Designing a nanobody against a Paenibacillus core-binding domain

The target, from a Paenibacillus core-binding (CB) domain-containing protein: MMFEKFLNHLQQLGKADKTIQNYVASWNAFEKWMRVADPLVTDACYATQKDISDYKRYMLKSGCLNGSPAKPSTMQFRFVQLNAIFRFFC

The starting nanobody: QVQLQESGGGLVQAGGSLRLSCAASGSIIRINTAGWYRQAPGKQREFVAISFSGGTFDAGSVKGRFTISRDNAKNTVYLQMNSLEPEDTAVYYCNVNTLGGDYWGQGTQVTVSA

The site is mostly helical, spanning target residues Phe3 to Val36, with Met1, Thr42 and Asp43 in loops. Both chains are numbered sequentially, without an antibody numbering scheme. All structures and binding effects here come from computation rather than measurement. Each candidate is compared with the parent sequence, the best design so far, and substitutions are always in the nanobody.

1. Methionine goes in place of Leu99 in CDR3, whose contacts are unknown because the starting nanobody cannot be placed reliably on the target. Predicted binding is improved, and this becomes the parent sequence. Met99 rests against target Lys32, perhaps because its flexible chain fits along the lysine's hydrocarbon stem.

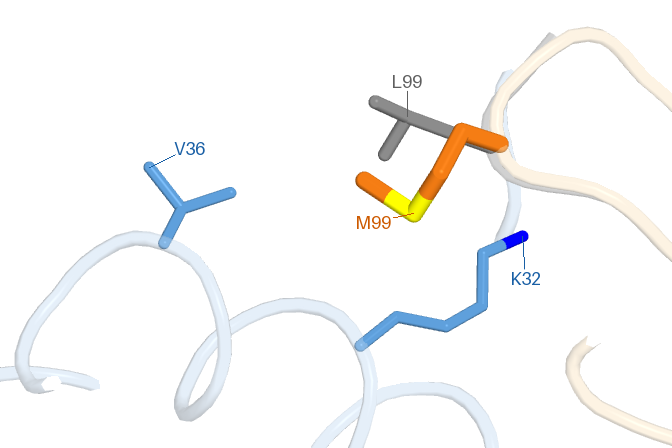
Methionine in place of Leu99 near Lys32 and Val36, with the old side chain gray, the new one orange and target residues blue. The close-ups each come from a single predicted structure, whose polar contacts are dashed; only those that persist from model to model count as bonds in the text.

2. Proline takes the place of Gly55, a CDR2 residue that only grazes target Glu4. The substitution is predicted to be deleterious and is dropped. The model no longer settles on a binding mode, possibly because proline restricts a backbone that needs glycine's freedom.

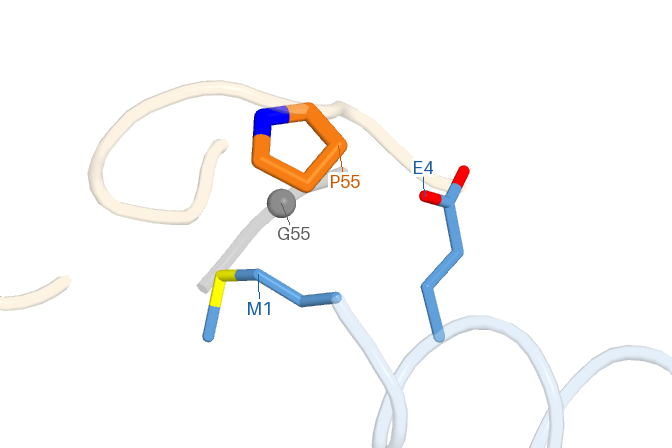
Proline in place of Gly55, with target Met1 and Glu4.

3. Next comes isoleucine in place of Asp58 in CDR2, whose backbone hydrogen-bonds to target Gln11. This brings a predicted gain and is kept. That bond persists, while the nanobody's Thr56 backbone and Lys63 gain hydrogen bonds to target Glu4 and Asn8, respectively, and its Phe57 leaves Asn8. The benefit seems indirect, since the new side chain adds no contact.

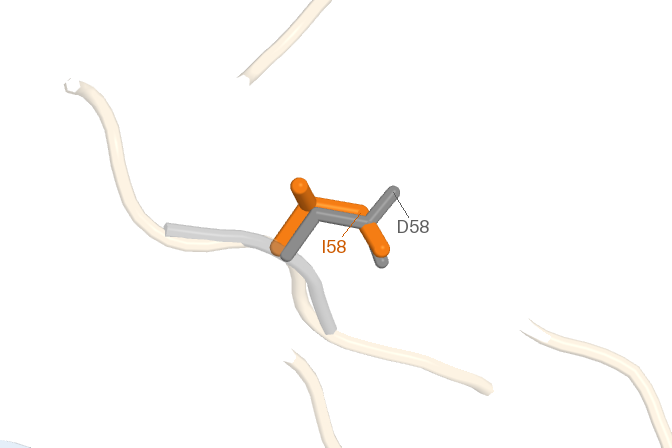
Isoleucine in place of Asp58, with no target residue close enough to draw.

4. Asparagine stands in place of Ile50, a CDR2 residue in marginal contact with target Val24. The change is predicted to be beneficial and is carried forward. Asn50 and framework Tyr37 both now hydrogen-bond to target Gln21, and nanobody Thr33 trades packing against target Asn28 for a hydrogen bond. An amide probably suits this polar patch better than a hydrocarbon.

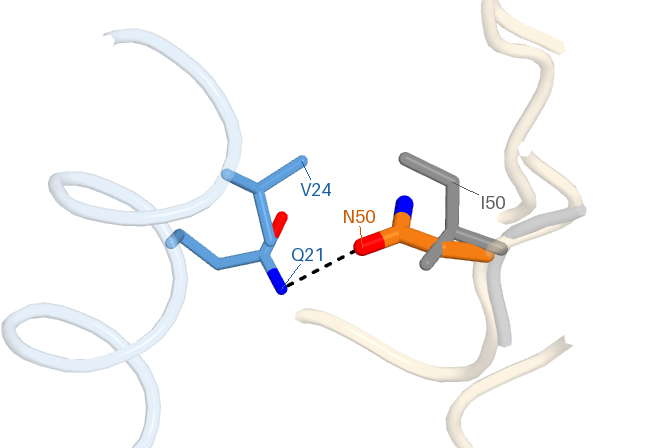
Asparagine in place of Ile50, with target Gln21 and Val24.

5. This candidate has aspartate in place of Asn50 and isoleucine in place of Thr98 in CDR3. Asn50 hydrogen-bonds to target Gln21, and the Thr98 backbone to target Lys32. The predicted loss is large, leaving no reliable pose, and the parent sequence stays. A charge at 50 or a bulkier group at 98 could be responsible.

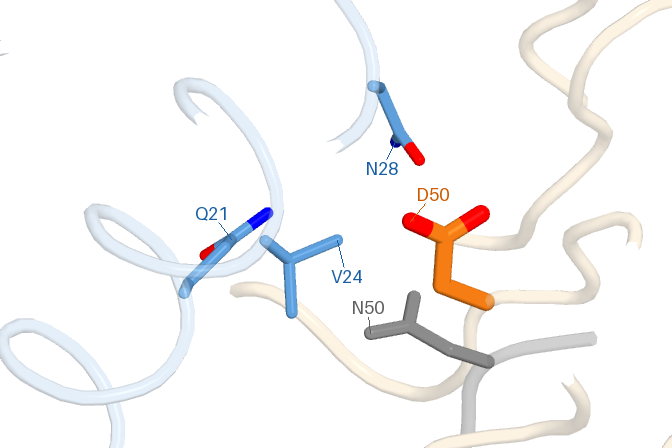
Aspartate in place of Asn50, with target Gln21, Val24 and Asn28.

6. Tyrosine goes in place of Arg30 in CDR1, which lies against target Arg35 despite their like charges. Predicted binding is essentially unchanged, so arginine remains. Tyr30 packs against Arg35 and hydrogen-bonds to it. Nanobody Phe52 gains contact with target Met1, but Gly54 loses its backbone bond to that residue, which may offset the relief from repulsion.

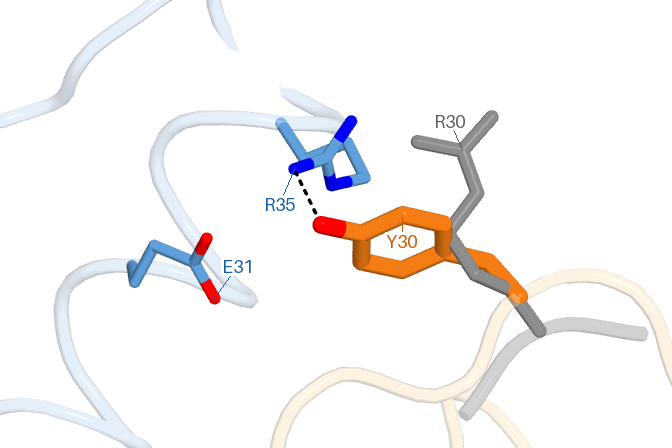
Tyrosine in place of Arg30, with target Glu31 and Arg35.

7. Leucine takes the place of Phe52 in CDR2, which sits against target Phe3, Glu4 and Leu7. A predicted gain makes this the parent sequence. Leu52 keeps all three contacts, and nanobody Phe57 returns to target Asn8. The smaller hydrophobic group may let the loop seat more closely.

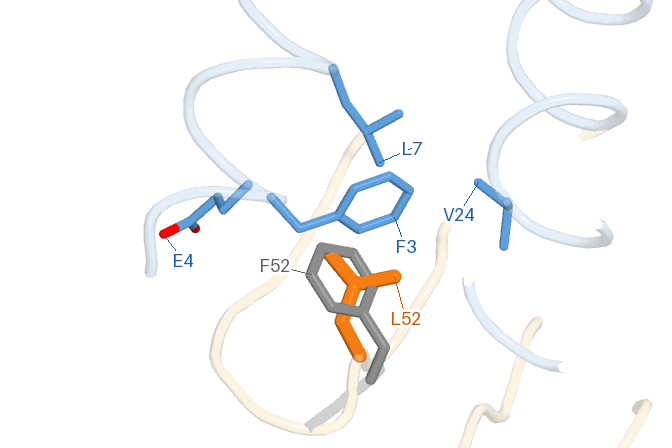
Leucine in place of Phe52, with target Phe3, Glu4, Leu7 and Val24.

8. Here aspartate in place of Thr33 in CDR1 accompanies glutamine in place of Gly55. Thr33 hydrogen-bonds to target Asn28, while Gly55 brushes target Glu4. Predicted binding is sharply reduced, and both are discarded. With no dependable complex to inspect, the loss cannot be assigned to either one.

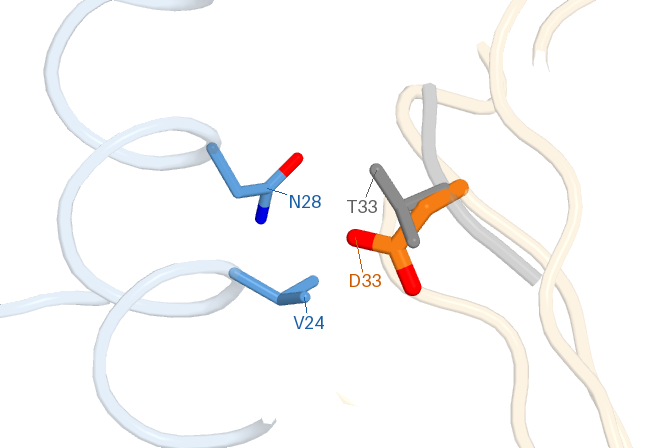
Aspartate in place of Thr33, overlaid on the parent pose, with target Val24 and Asn28.

9. Aspartate goes in place of Asn97 in CDR3, which hydrogen-bonds to target Asn28 and Lys32 and packs against Asn28. The substitution is predicted to be neutral and is not adopted. Asp97 keeps the bond to Asn28, loses the packing and forms a salt bridge with Lys32, apparently an even exchange.

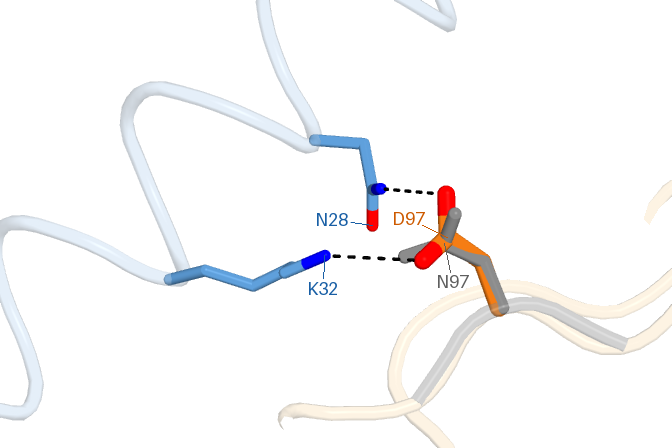
Aspartate in place of Asn97, with target Asn28 and Lys32.

10. Tryptophan is tried in place of Thr33, the hydrogen-bond partner of target Asn28. It is predicted to be strongly deleterious and is rejected. The nanobody's placement becomes uncertain, probably because the large ring cannot fit where the small hydroxyl-bearing side chain sits.

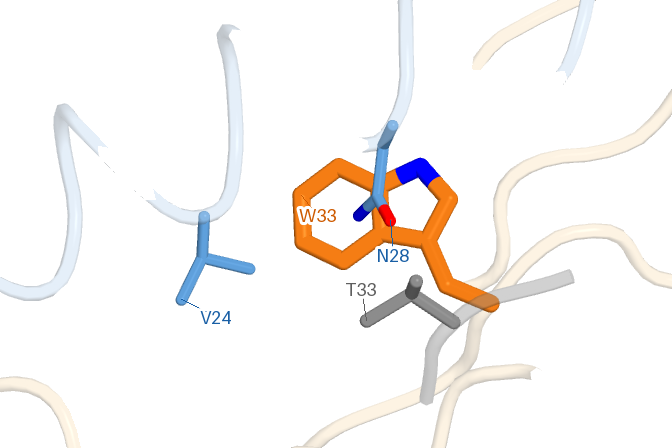
Tryptophan in place of Thr33, with target Val24 and Asn28.

11. Isoleucine in place of Thr33 is paired with leucine in place of Phe57 in CDR2. Thr33 bonds to target Asn28, and Phe57 covers target Leu7, Asn8, Gln11 and Ile20. A large predicted loss rules out the pair, and no convincing pose emerges. Removing either the hydroxyl or the broad aromatic surface might explain it.

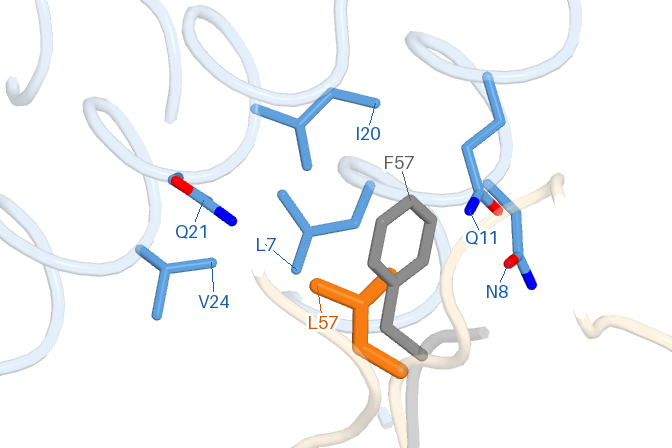
Leucine in place of Phe57, with target Leu7, Asn8, Gln11, Ile20, Gln21 and Val24.

12. CDR3 receives tryptophan in place of Asn97 and tyrosine in place of Thr98, where the old residues together hydrogen-bond to target Asn28 and Lys32. Predicted binding is greatly reduced, so the parent sequence stands. The model finds no trustworthy arrangement. Either ring, or both, may crowd this polar contact.

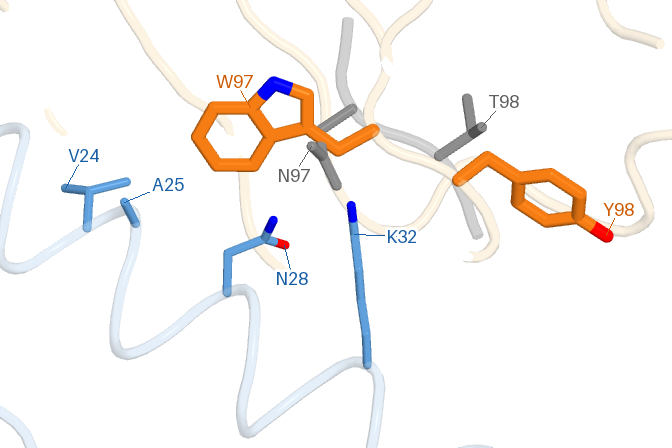
Tryptophan in place of Asn97 and tyrosine in place of Thr98, with target Val24, Ala25, Asn28 and Lys32.

13. Tyrosine takes the place of Leu52, which touches target Phe3, Glu4 and Leu7. The predicted loss is large, and leucine stays. Tyr52 reaches only Phe3 and Leu7, nanobody Asn32 loses its hydrogen bond to target Asn28, and Phe57 again leaves target Asn8. With leucine also outperforming phenylalanine, space here appears limited.

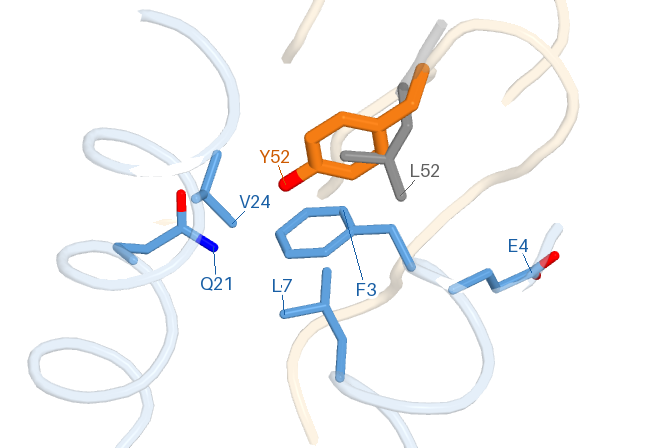
Tyrosine in place of Leu52, with target Phe3, Glu4, Leu7, Gln21 and Val24.

14. Leucine goes in place of Ile58, which meets target Gln11 through its backbone. Predicted binding is about the same, and isoleucine is retained. The hydrogen bond survives, as expected of a main-chain contact.

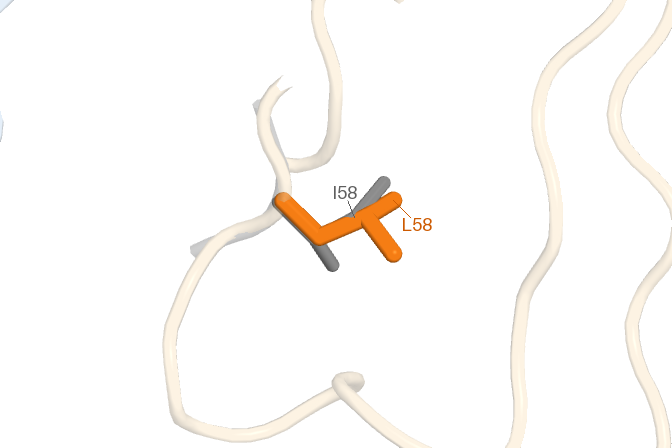
Leucine in place of Ile58, with no target residue near enough to show.

15. Lysine is put in place of Thr98, whose backbone hydrogen-bonds to target Lys32. This is predicted to be highly deleterious and is set aside. No reliable pose remains. Repulsion from Lys32 is plausible, but candidates with isoleucine or tyrosine here also fare badly, albeit with second substitutions, so size may matter too.

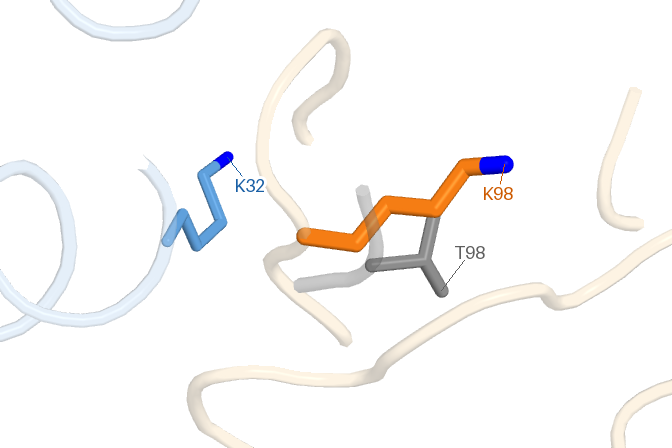
Lysine in place of Thr98, overlaid on the parent pose, with target Lys32.

16. Lysine in place of Gly54 in CDR2 joins aspartate in place of Asn97. Gly54 shares a backbone hydrogen bond with target Met1, and Asn97 bonds to target Asn28 and Lys32. Predicted binding is improved, and both enter the parent sequence. Lys54 exchanges the Met1 bond for packing against target Asp43. Asp97 retains its bond and packing with Asn28 and forms a salt bridge with Lys32, while nanobody Met99 also reaches target Arg35. Since Asp97 alone is neutral, the gain likely comes from Lys54 or the combination.

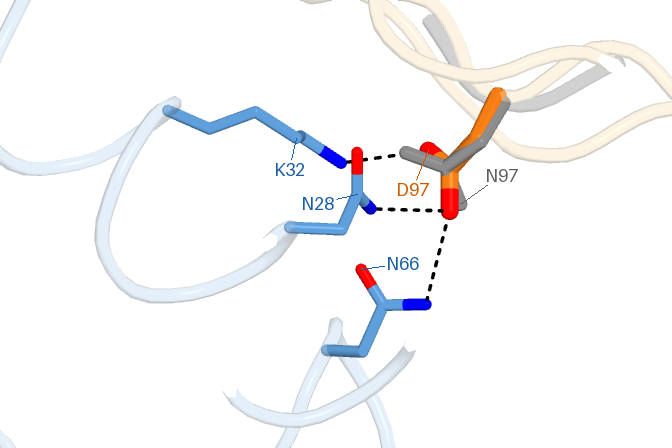
Aspartate in place of Asn97, with target Asn28, Lys32 and Asn66.

17. Leucine in place of Ile58, the backbone partner of target Gln11, is tested in this updated parent sequence. It is predicted to be neutral, so Ile58 remains. The bond is again preserved, suggesting that side-chain branching matters little here.

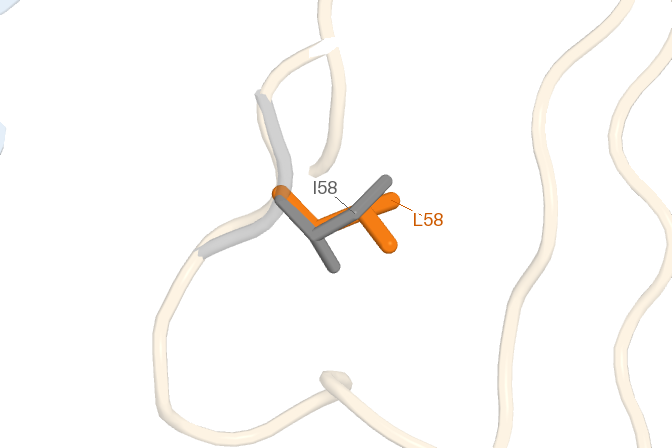
Leucine in place of Ile58, with no target residue within drawing range.

The best design is candidate 16, which carries Asn50, Leu52, Lys54, Ile58, Asp97 and Met99 and shows a large predicted gain over the start, with a confidently modelled interface.

Its sequence: QVQLQESGGGLVQAGGSLRLSCAASGSIIRINTAGWYRQAPGKQREFVANSLSKGTFIAGSVKGRFTISRDNAKNTVYLQMNSLEPEDTAVYYCNVDTMGGDYWGQGTQVTVSA

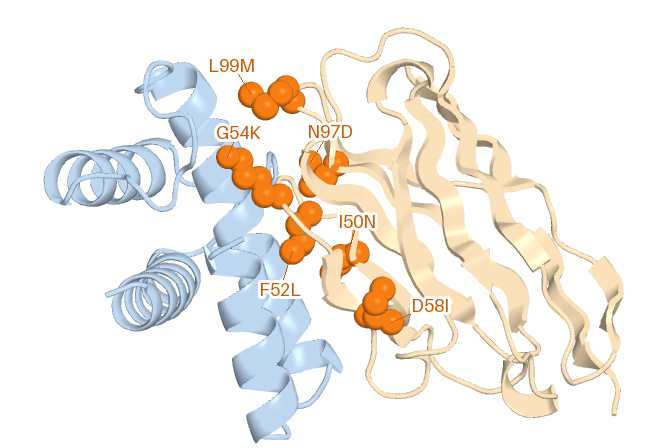
The final complex, with the target pale blue, the nanobody pale orange and side chains that differ from the start as orange spheres.

For this target, the predictions favor hydrophobic packing beside a network of compact polar groups. In CDR2, a medium-sized leucine at 52 suits target Phe3 and Leu7, while Phe57 covers Leu7 through Ile20. A neutral amide at 50 joins nanobody Tyr37 at target Gln21. Target Asn28 and Lys32 are served by threonines at 33 and 98, asparagine or aspartate at 97, and a flexible methionine at 99. Lysine at 54 is favored at least alongside Asp97. Position 58 accepts isoleucine or leucine, and 30 accepts arginine or tyrosine.

The predictions argue against aromatic rings at 52, especially tyrosine, and against tryptophan at 33, proline at 55 and lysine at 98. Aspartate at 50, leucine at 57, tryptophan at 97 and the other replacements at 33, 55 and 98 also warrant caution, although they are tested only in pairs.